Designing a minibinder against a Vibrio TonB protein

The target is a TonB C-terminal domain-containing protein from Vibrio.

Target sequence: MKAFYIFLFMISPALADDSQVNPIAKKIKSQIVKKLDNSSIDYKGFCDVTIEMRHSDTRAKVHRVRTSGDRKLCNFAKKTVKVGKTYKYKFPEKFIRLHITPT

Starting binder: SLRIIVRDDDEVREFDIDAMERNGESSQEMAYVLGSLFEMAERVKDRESKRRLFELADEAEEVLDELDETGDESLIEEFFDLIREIIREIRRQ

In silico complex, binder last:
């Protein structure tokens, strides 16, 4: 069993954020990136977005959005993620982390 | 005028649907109201009514997403017409 644990650690790639594995995270990040590509905001660096989700029987609701990074980019991301919006979910992940970079 | 009351944690908010449409409320507030209606629909016991409510809410979600992407203000009326239909259906329960 020790070799199995080592194998599991070795197959866990370094993830930039949750958009690679969480369908809700993927949708939200795609919306942010799409709107960012259509904008002319002047920003540098990155924004880390943490989205706290609350779950009902069938829906995951955006409860709170926190950001850290470039102020203009983070303000744009924060305005794009709508508190109260719900998504269908398969697994009730409480936190979604997004890493938004320049394109 | 149709009104809903939403209890979220310790906060109670009341929404007048016709006033929201008249006042041009943000897509943030529209998304919040729709999310609350999804939660109310989950608590409906009649299976046919619940199915219809989720169909209406899914349609409202598509309209709101399109409104957010395009800025097409004609979609605002369509969204609130769906919201009113959802609220009326919930009240028949």
């Amino acid at each position: 069993m020790k070799a199995f644990y080592i194998f599991l650690f070795m197959i866990s790639p370094a993830l930039a954020d949750d958009s690679q594995v969480n369908p809700i995270a993927k949708k939200i990040k795609s919306q942010i990136v799409k709107k960012l590509d259509n904008s002319s905001i002047d920003y540098k660096g990155f924004c880390d977005v943490t989205i706290e989700m609350r779950h009902s029987d069938t829906r995951a609701k955006v409860h709170r959005v926190r950001t850290s990074g470039d102020r203009k980019l983070c303000n744009f991301a924060k305005k794009t993620v709508k508190v109260g919006k719900t998504y269908k979910y398969k697994f009730p992940e409480k936190f979604i982390r997004l890493h938004i970079t320049p394109t | 005028s149709l009104r809903i009351i939403v209890r979220d944690d310790d906060e109670v908010r009341e929404f007048d649907i016709d006033a929201m449409e008249r006042n041009g409320e943000s897509s943030q507030e529209m998304a919040y109201v729709l999310g609350s209606l999804f939660e109310m629909a989950e608590r409906v016991k009649d299976r046919e009514s619940k199915r219809r409510l989720f169909e209406l809410a899914d349609e409202a979600e598509e309209v709101l997403d399109e409104l957010d992407e395009t800025g097409d203000e004609s979609l605002i009326e369509e969204f609130f017409d769906l919201i009113r239909e959802i609220i009326r259906e919930i009240r028949r329960q």

All structures and outcomes here come from computing and comparing interfaces, and none is measured.

1. Would the binder bind better or worse after E42Q? Prediction: far worse, apparently. In the parent, meaning the best design so far, E42 on helix 2 hydrogen-bonds to the target's S56 and T58, including the T58 backbone. The mutant has no reliable bound position. Glutamine is about the same size but neutral, which suggests that the carboxylate itself matters.

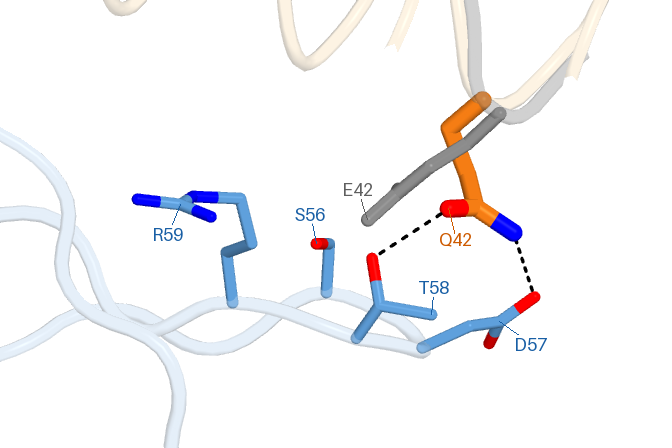
E42Q near target S56, D57, T58 and R59, with the old side chain gray, the new one orange and the target's residues blue. These views use one predicted model apiece and draw its polar contacts as dashes; some don't hold up in repeat predictions, and the text doesn't count them.

2. Can you tell me whether F38E weakens or strengthens the binder's grip? Prediction: it weakens it greatly. F38, on helix 2, rests against target R59. Glutamate instead forms a salt bridge to R59 and a hydrogen bond to target T86. Other contacts shift: binder D58 gains a bridge to target K88, while binder D8 loses its bridge to target K61. Charge pairing seems a poor substitute for nonpolar packing here.

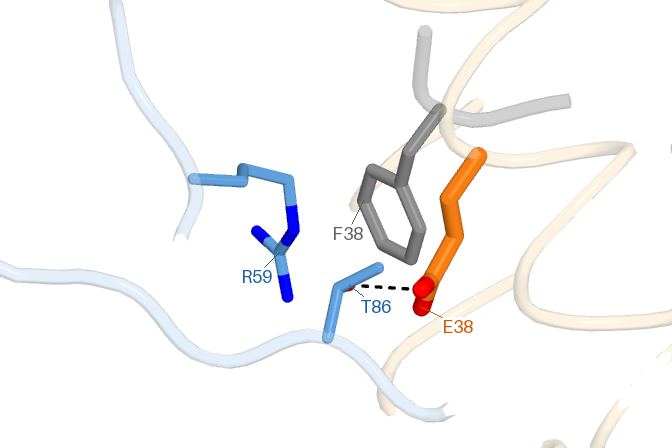
F38E beside target R59 and T86.

3. Does the mutant with E42R and D65Q outperform the parent? Prediction: no, it falls far short. Arginine reverses the charge facing target S56 and T58, and glutamine neutralizes the helix 3 acid paired with target K85. The complex cannot be modelled with confidence, and either replacement could be responsible.

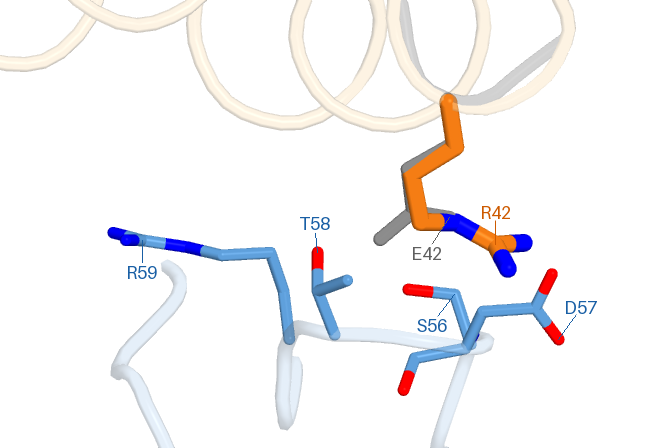
E42R laid onto the parent's pose, near target S56, D57, T58 and R59.

4. If D58E and E61D were made, would you call the result a stronger or weaker binder? Prediction: stronger. On helix 3, D58 only grazes target R59 and K88, whereas the longer E58 forms salt bridges with both. Shortening residue 61 switches its partner from target R59 to K85. Although binder D68 loses a hydrogen bond to target Q31, the acids together seem better spaced for this basic patch. This mutant becomes the parent.

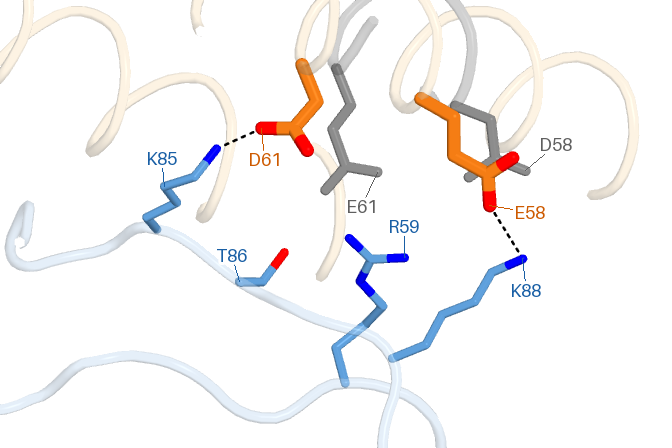
D58E and E61D with target R59, K85, T86 and K88.

5. Would binding be better or worse after F38M? Prediction: much worse. Methionine lies against target R59, as phenylalanine does. Binder E39 and F54 gain some packing, and binder S27 loses touch with target K82. These changes hardly explain so large a drop, though a flexible chain may fit less snugly.

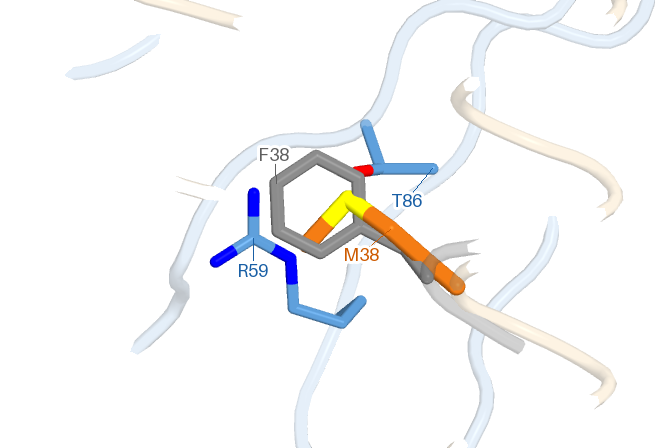
F38M beside target R59 and T86.

6. Would you say A31R weakens or strengthens the hold on the target? Prediction: it weakens it sharply. The small A31 on helix 2 sits against target K82. Arginine also reaches target G84 and K85, but binder S27 and Q28 stop packing against K82, and binder D68 loses its bridge to target K35. A bulky positive group among lysines probably unsettles its neighbours.

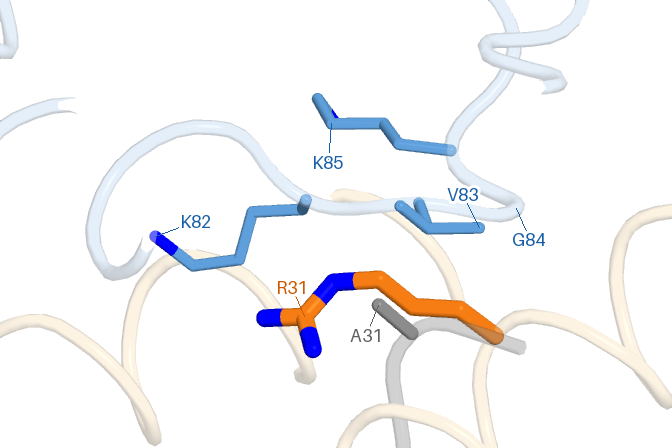
A31R with target K82, V83, G84 and K85.

7. Does a mutant carrying E39R and E42Q beat the parent? Prediction: no, it does far worse. E39, on helix 2, pairs with target K61, so arginine would bring like charges together. No dependable binding arrangement emerges, but that also happens with E42Q alone, leaving the effect of E39R unknown.

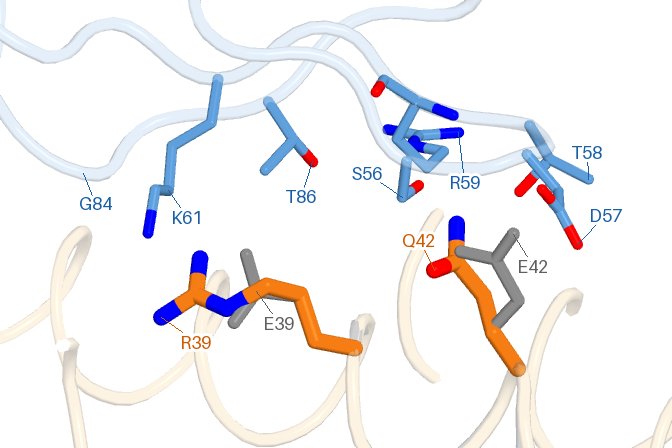
E39R and E42Q laid onto the parent's pose, near target S56, T58, R59 and K61.

8. With E39Y and E42S, would you expect a stronger or weaker binder? Prediction: far weaker. The bridge to target K61 and the hydrogen bonds to target S56 and T58 disappear, and neither new side chain finds a lasting partner. Serine may be too short, though the replacements cannot be judged separately.

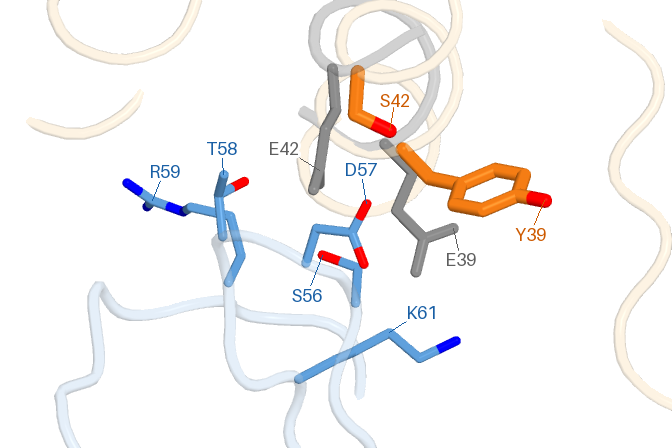
E39Y and E42S near target S56, T58, R59 and K61.

9. Would the binder do better or worse with Q28L? Prediction: worse. Q28, on helix 2, leans on target K82 and hydrogen-bonds to the backbone of target V83. Leucine keeps the packing, but its side chain cannot hydrogen-bond, and binder S27 also parts from K82. These losses appear to outweigh gains elsewhere, including a bridge from binder D8 to target R54.

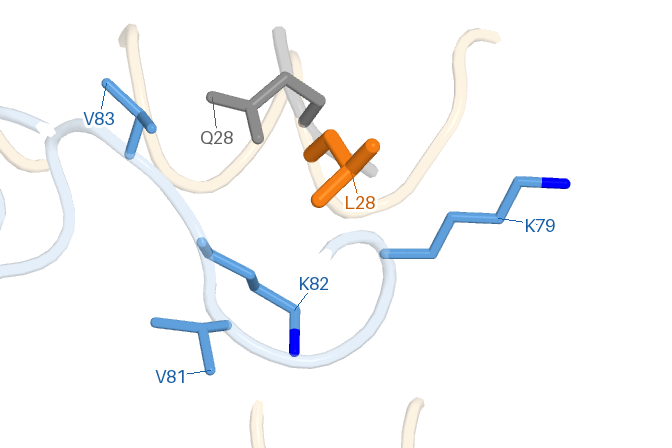
Q28L with target K79, V81, K82 and V83.

10. Can you say whether D8K loosens or tightens the grip? Prediction: it loosens it. D8, on strand 1, forms a salt bridge with target K61. Lysine puts a positive charge close to that same residue, so attraction presumably gives way to repulsion.

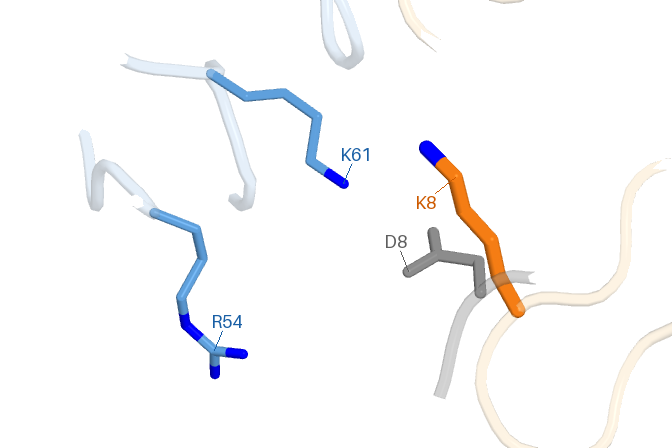
D8K near target R54 and K61.

11. Does the mutant with D8E and D9E outperform the parent? Prediction: no, they perform about alike, and the parent stays. Binder residue 8 still pairs with target K61, and residue 9, in the adjoining loop, with target R54. This region seems to tolerate longer acids.

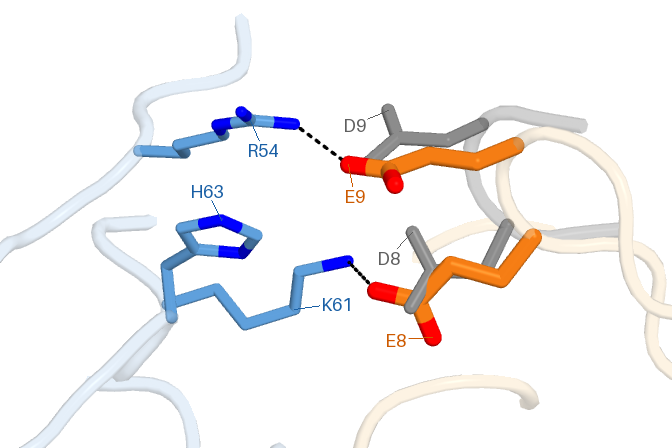
D8E and D9E with target R54, K61 and H63.

12. If D65Q were made alone, would the binder be stronger or weaker? Prediction: much weaker. In the parent, D65 bridges to target K85 and hydrogen-bonds to target Q31. Glutamine manages only a hydrogen bond to K85, and binder D61 loses its own bridge to that lysine. The charge at 65 may hold K85 in place for both acids.

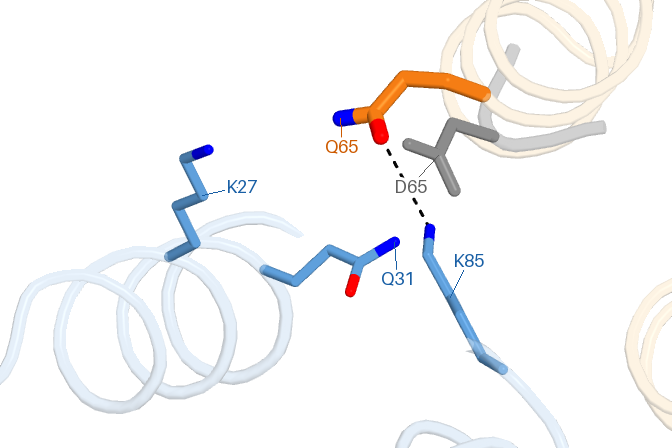
D65Q with target K27, Q31 and K85.

13. Would binding be better or worse after G35Y and D61Y? Prediction: far worse. G35, on helix 2, just brushes target G84 and T86, while binder D61 pairs with target K85. The mutant's placement is too uncertain to read contacts from. Crowding at 35 and lost charge at 61 are both plausible causes.

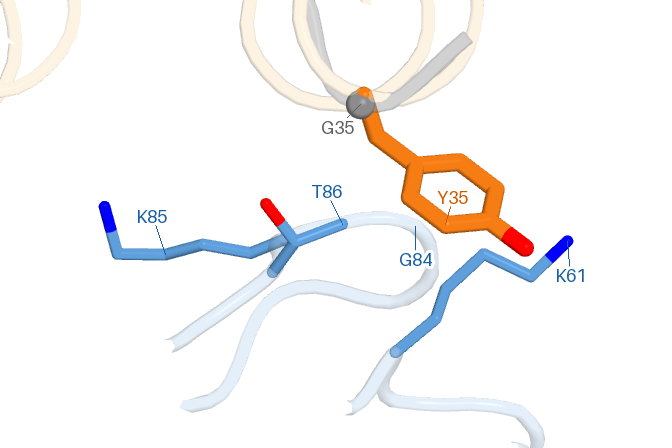
G35Y laid onto the parent's pose, near target K61, G84, K85 and T86.

14. Do you think E42L with F54R weakens or strengthens the grip? Prediction: the pair weakens it greatly. Leucine gives up glutamate's hydrogen bonds and scarcely meets target S56 and T58. On helix 3, F54 lightly touches target T58 and R59, whereas arginine makes no stable contact. The result fits a need for glutamate at 42, although F54R may contribute.

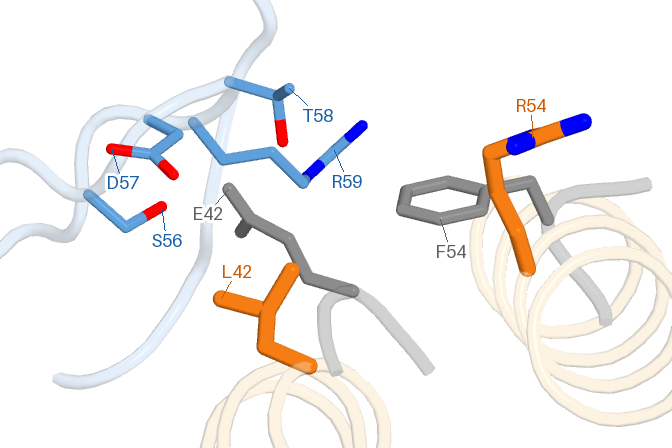
E42L and F54R near target S56, D57, T58 and R59.

15. Does the E39F mutant outperform the parent at binding? Prediction: yes, it does. The salt bridge to target K61 goes, and the ring settles against target H55, S56 and K61. Binder D9, Y32 and F38 also gain contacts with target H63, V83 and T86, respectively. Lysine has a long nonpolar stem, and broad packing here is apparently worth more than the charge pair. E39F joins the parent.

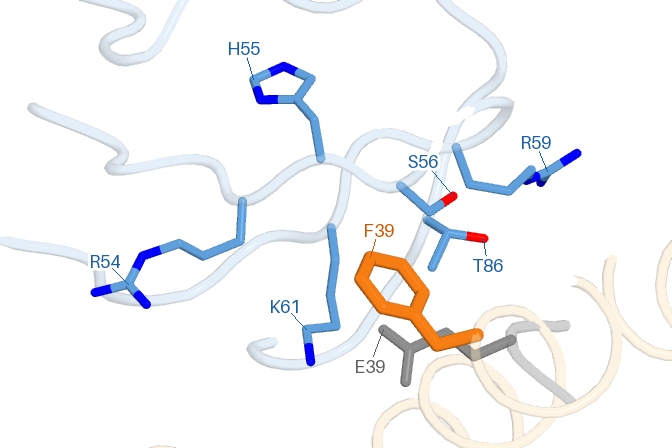
E39F with target R54, H55, S56, R59 and K61.

16. If Q28H and F38I were made, would you call the binder stronger or weaker? Prediction: stronger. Histidine stays against target K82, adds packing with target K79, and hydrogen-bonds to the backbone of K79 in place of V83. Isoleucine, nonpolar and less flexible than methionine, keeps phenylalanine's contacts with target R59 and T86. Binder F39 now also reaches target R54. Neither replacement can be credited alone, and both are kept.

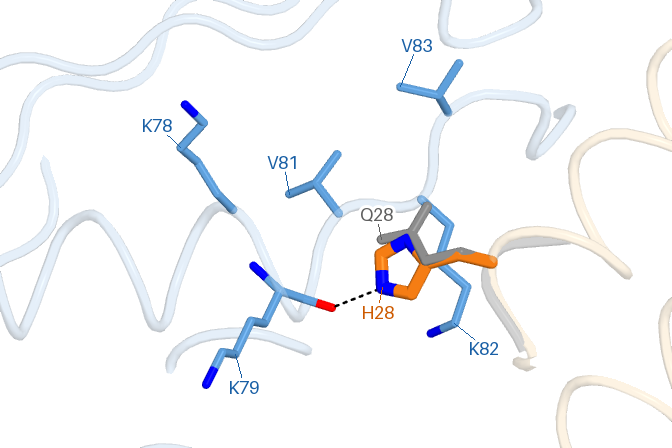
Q28H with target K78, K79, V81, K82 and V83.

The best design carries Q28H, F38I, E39F, D58E and E61D, and is predicted to bind far better than the starting binder.

Final sequence: SLRIIVRDDDEVREFDIDAMERNGESSHEMAYVLGSLIFMAERVKDRESKRRLFELAEEADEVLDELDETGDESLIEEFFDLIREIIREIRRQ

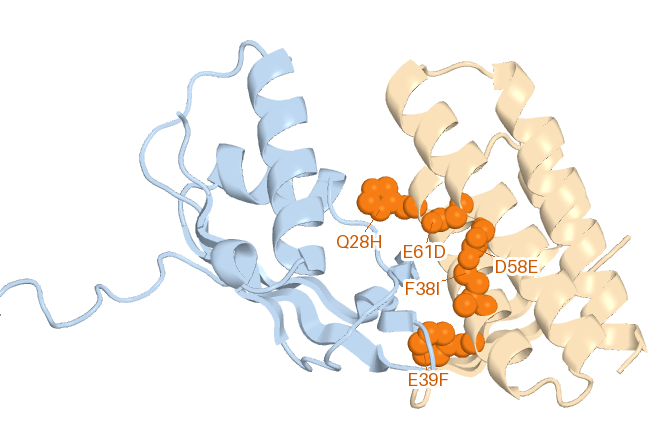
The whole final complex, with the target pale blue, the binder pale orange and the side chains that differ from the start as orange spheres.

What, then, does this target want from a binder? The predictions favor acids along helix 3 facing its basic residues: E58 toward target R59 and K88, and D61 and D65 toward target K85. Binder D68 and E69, never varied, extend the row to target K35, K82 and K34. At binder positions 8 and 9, either acid seems acceptable, though only 9 retains a clear contact in the final complex.

On helix 2, the predictions favor glutamate at 42 for hydrogen bonding to target T58, phenylalanine at 39 for broad packing, and phenylalanine or isoleucine at 38 against target R59. Position 28 appears to suit a side chain that both packs and hydrogen-bonds to the target's backbone.

They disfavor replacing the binder's E42, neutralizing its D65, placing positive charge at 8 or 31, and using leucine at 28 or glutamate or methionine at 38. Even on so basic a surface, some positions are predicted to do better with nonpolar packing than with a salt bridge.